Client: The target is Charged multivesicular body protein 2a, and the binder is an 81-residue minibinder.
Target sequence: MDFLFGARKTPAERIKEYNRQIKRSVRELERERMGLERQEKKLMSDIKKAAKDGQIDSAKIMAKDLVRTRGYIKKMYKMKSHMEAVSLRLQTMQSSAQMAQCMKGVTKVMGRMNKKMNLPQISKIMQEFEKQNEMMGAAAMTCTMQPLEGQSMRDTHK
Starting binder sequence: MSNKSIDELAEELLERAKKKKFKNAKERMEWYKKEIDSIPDLSEDEKLELKILVAEKTGNEEERRKLLKKMLKDILEEEEQ

Folding the sequences together gives this model.
């Protein structure tokens, strides 16, 4: 509950905040991906059974569903990989404005990947991710443009 | 480059085909295959899925069954590894 506005955080605190958001979204995506992988395995087993039993028309229909399911799984791995790469990239950034722009770029890429899928659970996860990042990015942009040369305002240790 | 879904790409191809004159369903299906193969952002699996979808939407049942047979063969061969 400490993040109602979050606009006045240091770069280090921002990295932690973005990383928590990324980890949360990755866990949700992995849960949904594992469900799809179970569906894939069941389809493969059913396809083999139908083909062995001579039910070729049935097997062909299930093959179409399997290829679609595999495509979704592949895209979810790409989504996870992209988010994790961004987490590493954020650690090299020194301003909240740079981080906000990076996260905006990530959100745009994720939105494009999500457009190819018609899965309500995944769309919900991505919509929440996009919404949170836009709110945090907008606040960061306004705060980092402070008149007091805000890049050094937290250097208090000696 | 577009990150459109397979369903969106199929609808676009169907709209483009309405503007063209084909002698028969075979010529129309060959035009679809050529256009789909030329799409640079699609994997071979995605190209095959799109071809099947347009065959379904145009009622070309012979081509749909042929393409599904190929897809099934490819899947079963993967499991033999």
């Amino acid at each position: 509950m400490d993040f109602l506005f979050g606009a006045r955080k240091t770069p280090a605190e921002r990295i932690k905040e973005y990383n928590r958001q990324i980890k949360r979204s990755v866990r949700e995506l992995e849960r949904e991906r594992m469900g799809l992988e179970r569906q894939e395995k069941k389809l493969m087993s059913d396809i083999k059974k139908a083909a062995k039993d001579g039910q070729i028309d049935s097997a062909k229909i299930m093959a179409k569903d399997l290829v679609r399911t595999r495509g979704y799984i592949k895209k979810m791995y790409k989504m996870k990989s992209h988010m994790e790469a961004v987490s590493l990239r954020l650690q090299t950034m020194q301003s909240s404005a740079q981080m906000a722009q990076c996260m905006k770029g990530v959100t745009k890429v994720m939105g494009r990947m999500n457009k190819k899928m018609n899965l309500p659970q995944i769309s919900k996860i991505m919509q929440e991710f996009e919404k949170q990042n836009e709110m945090m990015g907008a606040a960061a942009m306004t705060c980092t443009m402070q008149p007091l040369e805000g890049q050094s305002m937290r250097d208090t240790h000696k | 480059m577009s990150n459109k879904s397979i369903d969106e790409l199929a609808e676009e191809l169907l709209e483009r085909a309405k503007k063209k004159k084909f002698k028969n369903a075979k010529e129309r299906m060959e035009w679809y295959k050529k256009e789909i193969d030329s799409i640079p952002d699609l994997s071979e699996d995605e190209k095959l899925e799109l071809k099947i979808l347009v065959a379904e939407k145009t009622g070309n049942e012979e081509e749909r069954r042929k393409l599904l047979k190929k897809m099934l063969k490819d899947i079963l061969e993967e499991e033999e590894q």
Every structure and every effect on binding discussed here comes from a prediction model, not from a laboratory test.

Client: Does Ser43 to Trp, in the loop before the binder's helix 3, hurt the binder's binding?

Consultant: No, binding is predicted to be essentially unchanged. The model cannot place the binder reliably with either residue, so there are no trustworthy contacts to compare, and nothing shows the large aromatic ring finding a partner. The parent sequence keeps Ser43.

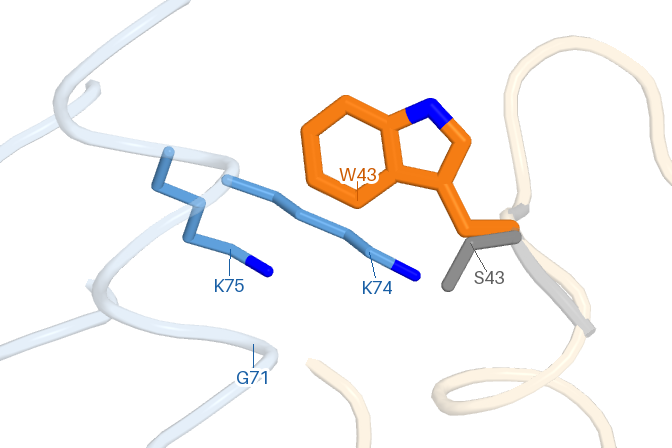
Close-up of binder Ser43 to Trp near target Gly71, Lys74 and Lys75, with the old side chain in gray, the new one in orange and the target in blue. In every panel, a dashed line is a polar contact in that particular model; the description keeps to bonds found in a majority of the models.

Client: Does the variant with Lys4 to Tyr, in the N-terminal loop, and Leu68 to Gln, in helix 4, enhance binding of the binder to the target?

Consultant: Yes, it is predicted to enhance binding. The parent sequence has no reliable pose, so the old contacts are unknown. In the new model Tyr4 has no lasting contact, and Gln68 only grazes the target's Lys60 and Lys64. One plausible factor is that losing Lys4 removes a positive charge from a binder facing a target surface rich in lysine and arginine. The round does not separate the two mutations, and both enter the parent sequence.

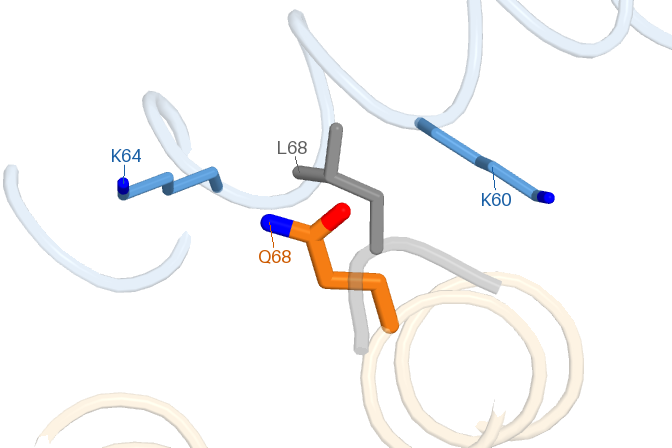
Close-up of binder Leu68 to Gln with target Lys60 and Lys64.

Client: Does Glu49 to Met, in helix 3, cost us anything in binding to the target?

Consultant: No, it is predicted to gain binding. Glu49 rests against the target's Val67; Met49 covers both Val67 and Lys64. A flexible, nonpolar side chain probably suits Val67 better than a charged one does. Elsewhere, the backbone of the binder's Asn3 picks up a hydrogen bond to the target's Lys75. Met49 joins the parent sequence.

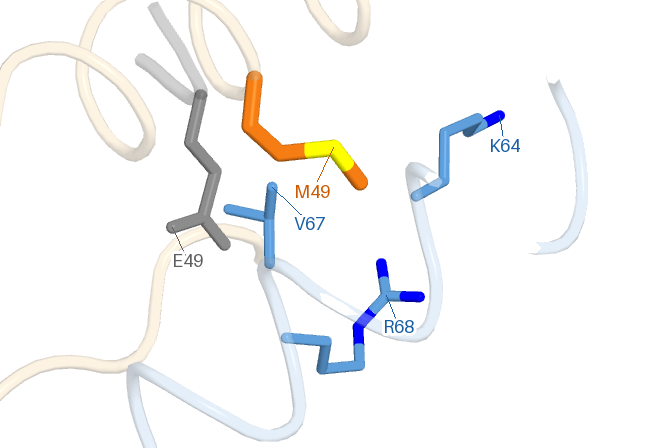
Close-up of binder Glu49 to Met with target Lys64, Val67 and Arg68.

Client: Explain what Gln68 to Ala and Lys69 to Glu, neighbours in helix 4, do to the binding of the binder.

Consultant: Together they are predicted to impair it. Ala68 still sits against the target's Lys60, as Gln68 does. Lys69 makes only marginal contact with Lys60, whereas Glu69 forms a salt bridge with it. On paper that is a gain, so the contacts do not explain the loss. The smaller side chain at 68 may matter, but the mutations are not tested apart. Neither is kept.

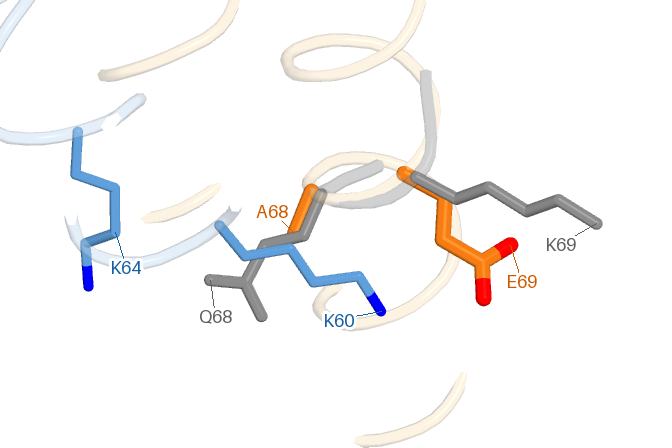
Close-up of binder Gln68 to Ala and Lys69 to Glu with target Lys60 and Lys64.

Client: Does the binder bind the target better with Arg65 to His, Leu72 to Met and Glu78 to Ala, all in helix 4?

Consultant: No, worse, according to the prediction. His65 loses Arg65's slight contact with the target's Lys60. Met72 keeps Leu72's packing against Ala59 and adds Ile47. Glu78 gives up a salt bridge with the target's Arg70, and Ala78 merely grazes Met44. That lost charge pair is a reasonable suspect, though three mutations at once prevent a firm assignment. New contacts elsewhere, including a salt bridge from the binder's Asp41 to the target's Lys78, do not make up for it. The parent sequence stands.

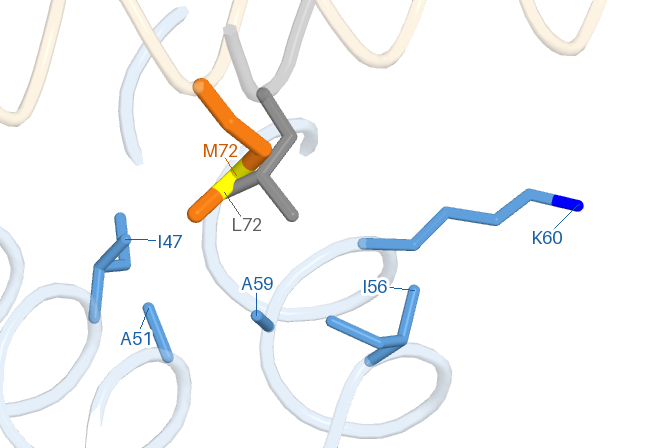
Close-up of binder Leu72 to Met with target Ile47, Ala51, Ile56, Ala59 and Lys60.

Client: Briefly: Ile52 to Val, in helix 3, and binding?

Consultant: It is predicted to improve binding. The contacts do not say why: neither Ile52 nor Val52 holds any steady contact with the target, and two contacts elsewhere disappear, Asn3's backbone hydrogen bond to Lys75 and Met71's packing on Val67. The effect may be internal to the binder, but that is a guess. Val52 goes into the parent sequence.

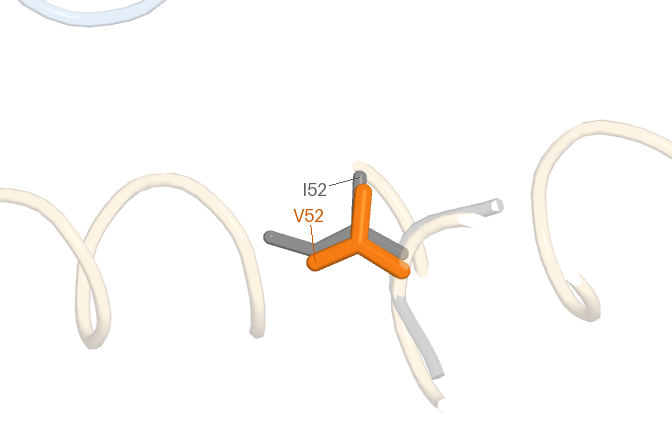
Close-up of binder Ile52 to Val, with no target residue close enough to be drawn.

Client: Does Asn3 to Asp, in the N-terminal loop, hurt the binder's binding?

Consultant: No, predicted binding is about the same. Asn3 has no steady partner. Asp3 forms a salt bridge with the target's Arg112, and its backbone hydrogen-bonds to Lys75. An acid opposite an arginine is sensible chemistry, yet here it brings no predicted gain by itself. The parent sequence keeps Asn3.

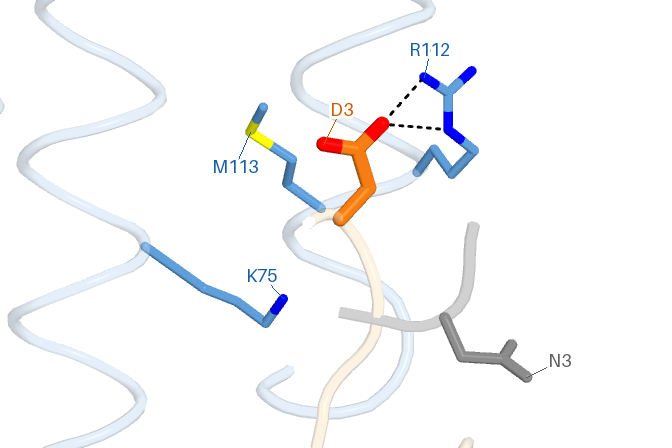
Close-up of binder Asn3 to Asp with target Lys75, Arg112 and Met113.

Client: Does the variant with Tyr4 to Gly, in the N-terminal loop, and Glu11 to Asp, in helix 1, enhance binding of the binder to the target?

Consultant: No, binding is predicted to be unaltered. That is surprising, because contacts vanish. Tyr4 sits against the target's Arg112 and Met113, with a backbone hydrogen bond to Lys75; Gly4 only brushes Tyr72 and Lys116. Glu11 has a salt bridge with Lys116 that the shorter Asp11 does not keep. The binder's Glu79 also lets go of Lys48. Perhaps these contacts at the edge contribute little. Neither mutation is adopted.

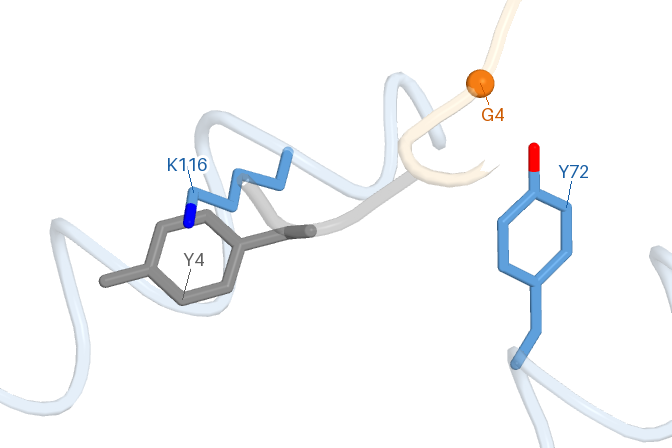
Close-up of binder Tyr4 to Gly with target Tyr72 and Lys116.

Client: Do Glu78 to Tyr and Glu79 to Gln, near the end of helix 4, cost us anything in binding to the target?

Consultant: Yes, some binding is predicted to be lost. Glu78 pairs with the target's Arg70, and Glu79 with Lys48. Tyr78 and Gln79 both settle against Met44 instead, so two salt bridges give way to packing. Losing negative charge beside basic residues is the likely problem, but the round does not show which position matters more. The parent sequence retains both glutamates.

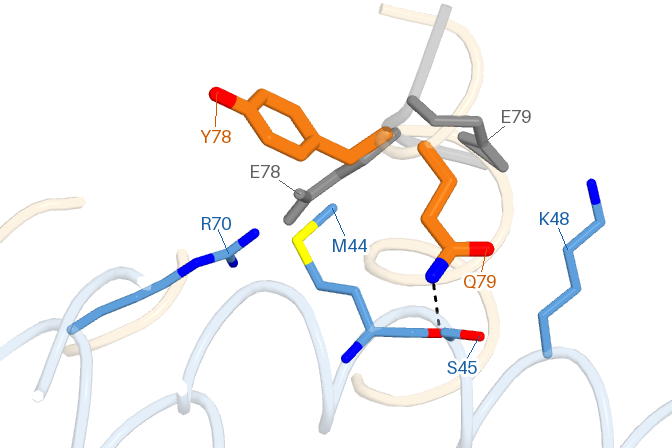
Close-up of binder Glu78 to Tyr and Glu79 to Gln with target Met44, Ser45, Lys48 and Arg70.

Client: Explain what Asp45 to Glu and Met49 to Ile, both in helix 3, do to the binding of the binder.

Consultant: They are predicted to impair it severely. In the parent sequence Asp45 forms a salt bridge with the target's Arg70, and Met49 covers Lys64, Val67 and Arg68. With both mutations the model no longer finds a reliable pose, so no new contacts can be read. Both swaps preserve the general chemistry, which suggests that side-chain size and shape matter here. Which one does the damage is unknown, and both are dropped.

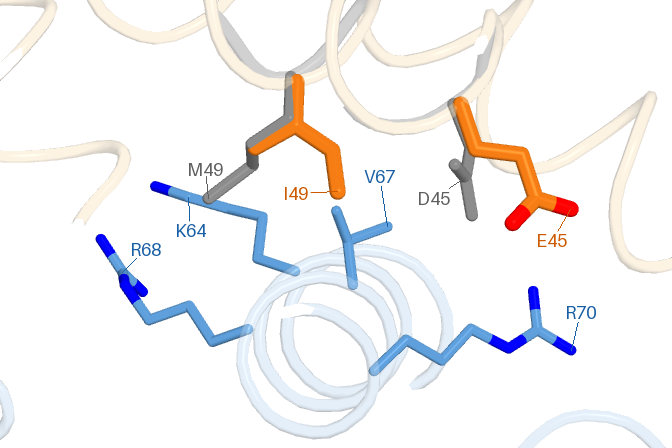
Close-up of binder Asp45 to Glu and Met49 to Ile with target Lys64, Val67, Arg68 and Arg70.

Client: Does the binder bind the target better with Glu78 to Ile, in helix 4?

Consultant: No, far worse, by prediction. This mutation stands alone, so the loss belongs to it. Glu78's salt bridge with the target's Arg70 is gone, and Ile78 makes only faint contact with Met44 and Arg70. A nonpolar side chain cannot replace the acid's charge. Packing also thins elsewhere, as the binder's Glu8, Ile75 and Glu79 lose contacts. Glu78 stays in the parent sequence.

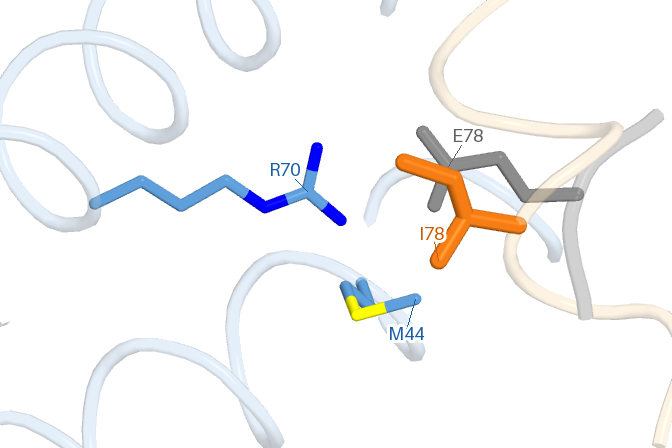
Close-up of binder Glu78 to Ile with target Met44 and Arg70.

Client: Briefly: Tyr4 to Phe, in the N-terminal loop, with Glu8 to Gln, in helix 1, and binding?

Consultant: No real effect is predicted. Phe4 keeps the backbone hydrogen bond to the target's Lys75 but loses Tyr4's packing on Arg112 and Met113. Glu8 rests on Lys116, and Gln8 spreads over Lys115 and Lys116. The pair appears tolerated, perhaps because the backbone contact at position 4 does not depend on the tyrosine's hydroxyl. The parent sequence is unchanged.

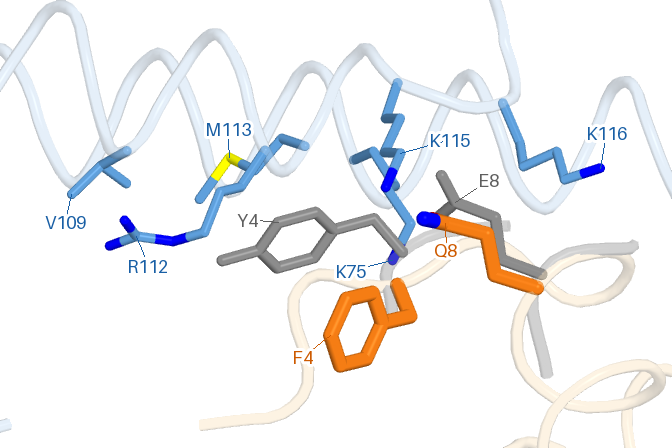
Close-up of binder Tyr4 to Phe and Glu8 to Gln with target Lys75, Val109, Arg112, Met113, Lys115 and Lys116.

Client: Do Lys69 to Gln and Ile75 to Val, in helix 4, hurt the binder's binding?

Consultant: Yes, they are predicted to hurt binding. Gln69 actually improves on Lys69's slight touch, with a hydrogen bond to the target's Lys60. Ile75 fills a nonpolar patch of Met44, Ile47, Ala63 and Leu66, while the smaller Val75 reaches only Ile47 and Leu66. That reduced packing is the likelier cause, though the mutations come together. Glu79 also loses its hold on Lys48. Neither is carried forward.

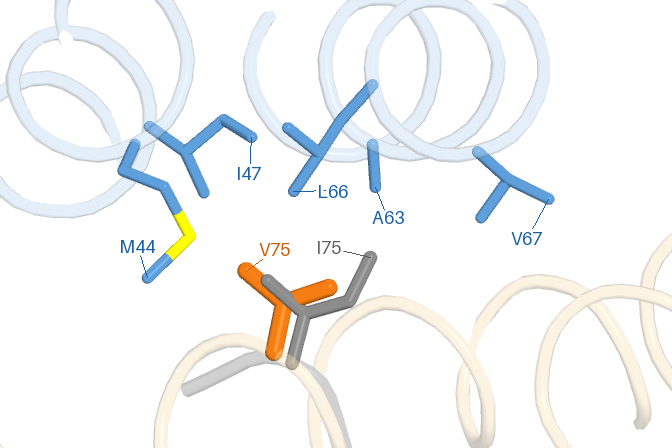
Close-up of binder Ile75 to Val with target Met44, Ile47, Ala63, Leu66 and Val67.

Client: Does the variant with Glu56 to Lys, in helix 3, and Leu76 to Met, in helix 4, enhance binding of the binder to the target?

Consultant: No, it is predicted to reduce binding sharply, and the reliable pose is lost. In the parent sequence Glu56 has a salt bridge with the target's Lys64, and Leu76 packs against Lys48 and Ala51. Lys56 would set positive charge near positive charge, a plausible reason for the collapse, although Met76 cannot be cleared. Both are rejected.

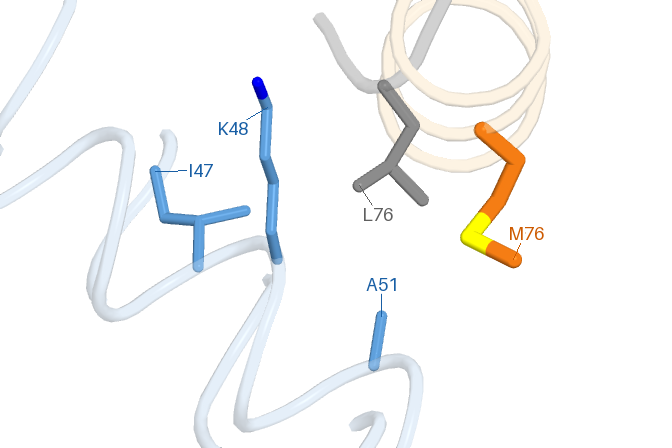
Close-up of binder Leu76 to Met with target Ile47, Lys48 and Ala51.

Client: Does Ser43 to Asp, in the loop before helix 3, cost us anything in binding to the target?

Consultant: Yes, binding is predicted to be lost. Ser43 and Asp43 alike make only marginal contact with the target's Lys74, and a few contacts even appear elsewhere. The contacts therefore do not explain the result; an acid near a lysine is evidently not enough. Ser43 remains in the parent sequence.

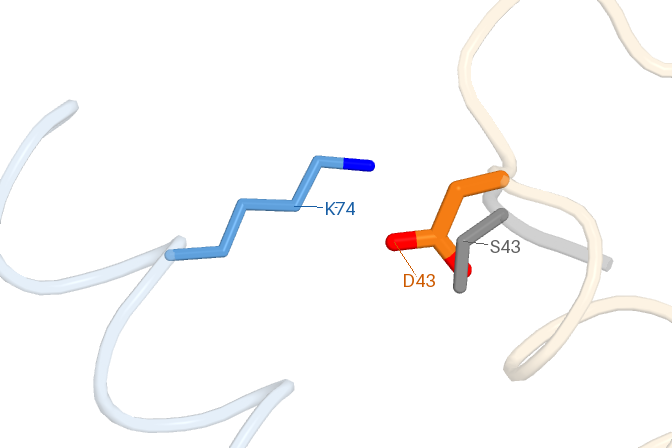
Close-up of binder Ser43 to Asp with target Lys74.

Client: Explain what Leu72 to Phe, in helix 4, does to the binding of the binder.

Consultant: It is predicted to impair binding badly. Leu72 packs against the target's Ala59 and Lys60. Phe72 keeps both and adds Ile47, yet the whole pose shifts. The binder's Asp7 swaps its salt bridge from Arg68 to Lys64, and Glu46 loses one with Lys74. The larger ring is probably too bulky for this spot. Leu72 is retained.

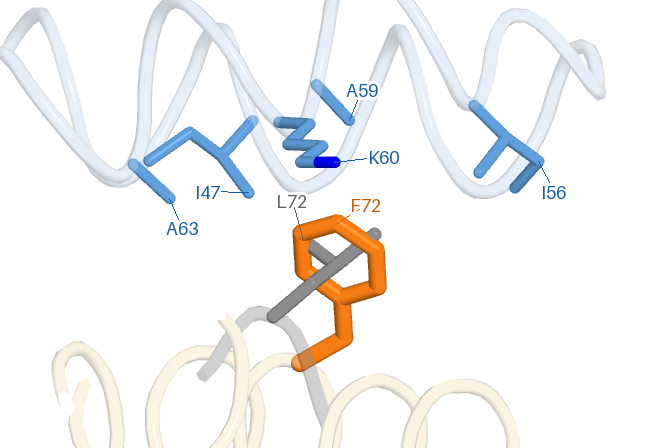
Close-up of binder Leu72 to Phe with target Ile47, Ile56, Ala59, Lys60 and Ala63.

Client: Does the binder bind the target better with Asn3 to Asp, in the N-terminal loop, and Glu8 to Leu, in helix 1?

Consultant: Yes, better, the model predicts. Asp3 forms a salt bridge with the target's Arg112 and sits against Met113. Glu8 touches Lys116, while Leu8 covers Lys115 and Lys116, presumably along their nonpolar stretches. Asp3 alone leaves this same parent sequence about level, so the gain seems to need Leu8, alone or in combination. Ser5 also gains a side-chain hydrogen bond to the backbone of Lys115. Both mutations join the parent sequence.

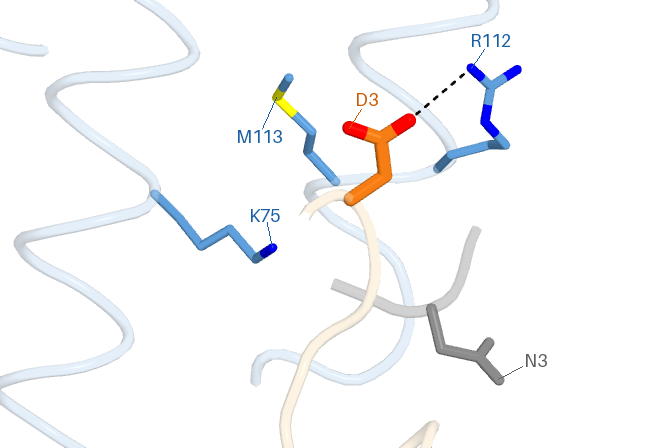
Close-up of binder Asn3 to Asp with target Lys75, Arg112 and Met113.

Client: Briefly: Arg65 to Gln, Gln68 to Leu and Glu79 to Met, all in helix 4, and binding?

Consultant: They are predicted to improve it. Arg65 has no steady contact; Gln65 hydrogen-bonds to the target's Lys60. Leu68 rests on Lys60, as Gln68 does. Glu79 gives up its salt bridge with Lys48, but Met79 still packs on Met44 and Lys48 and adds Ile47. More nonpolar cover there may help, though credit cannot be divided among the three. All enter the parent sequence.

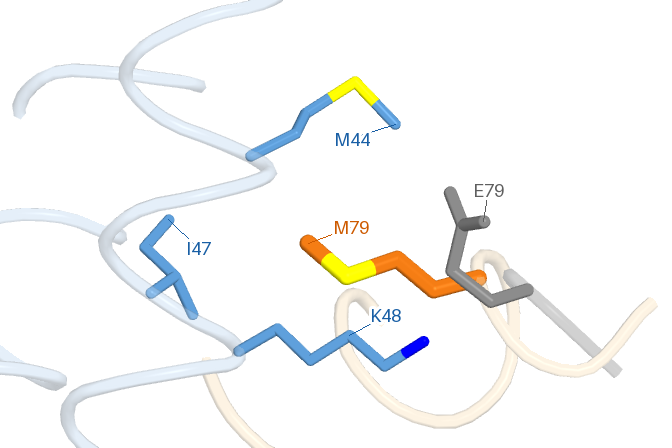
Close-up of binder Glu79 to Met with target Met44, Ile47 and Lys48.

Client: Do Asp3 to Lys, in the N-terminal loop, Asp7 to Ala, in helix 1, and Lys69 to Glu, in helix 4, hurt the binder's binding?

Consultant: Yes, they are predicted to hurt it greatly. Asp3's salt bridge with the target's Arg112 and Asp7's with Arg68 both disappear, and none of the three new residues holds a steady contact. The pose shifts, and the N-terminal loop loses further contacts through Ser2, Tyr4 and Ser5. Removing two acids from a basic surface is the likeliest cause, without singling out either. All three are discarded.

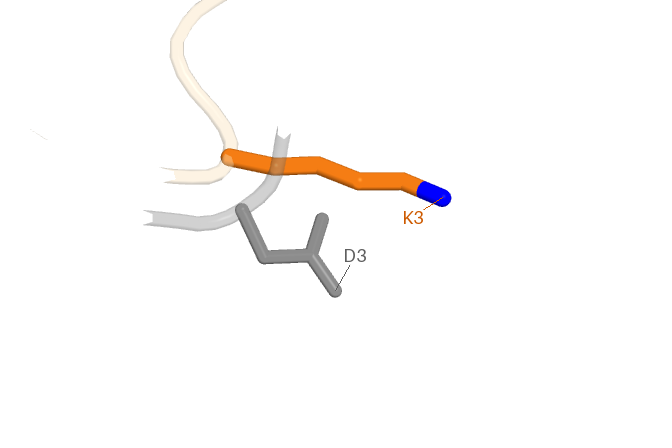
Close-up of binder Asp3 to Lys, with no target residue close enough to be drawn.

Client: Which sequence is best overall?

Consultant: The parent sequence that includes Gln65, Leu68 and Met79, predicted to bind far better than the starting design.
Best binder sequence: MSDYSIDLLAEELLERAKKKKFKNAKERMEWYKKEIDSIPDLSEDEKLMLKVLVAEKTGNEEERQKLLKKMLKDILEEMEQ

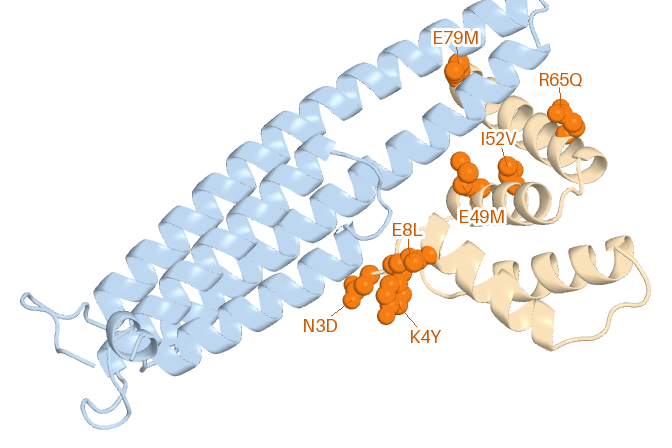
The whole complex, with the target in pale blue, the binder in pale orange and the side chains that differ from the start as orange spheres.

Client: What does this target want from a binder?

Consultant: The predictions favor acids facing its many lysines and arginines, around a nonpolar strip along helix 4. Glu78, opposite the target's Arg70, has the clearest support: Ile alone is far worse, and Ala and Tyr appear only in losing combinations. Asp3, Asp7, Asp45, Glu46 and Glu56 also form salt bridges, to Arg112, Arg68, Arg70, Lys74 and Lys64 respectively. Changes at 3, 7, 45 and 56 feature in the heaviest predicted losses, but always in company.

For the nonpolar strip, the predictions favor Leu72 and Ile75 against Ala59, Ala63, Ile47 and Leu66. Phe at 72 is too much, and Val at 75 is probably too little. Met49 is better than Glu against Val67, and Met79 and Leu8 look useful over Met44 and Lys115, with less certainty. Position 4 seems forgiving, since Phe and Gly both hold level in their pairs.

What to avoid is added positive charge at the interface, loss of the paired acids, and oversized side chains in the strip. An extra acid is no guarantee, as Asp43 shows. The binder's Arg64 still sits close to the target's Lys64, a like-charge clash that remains untested.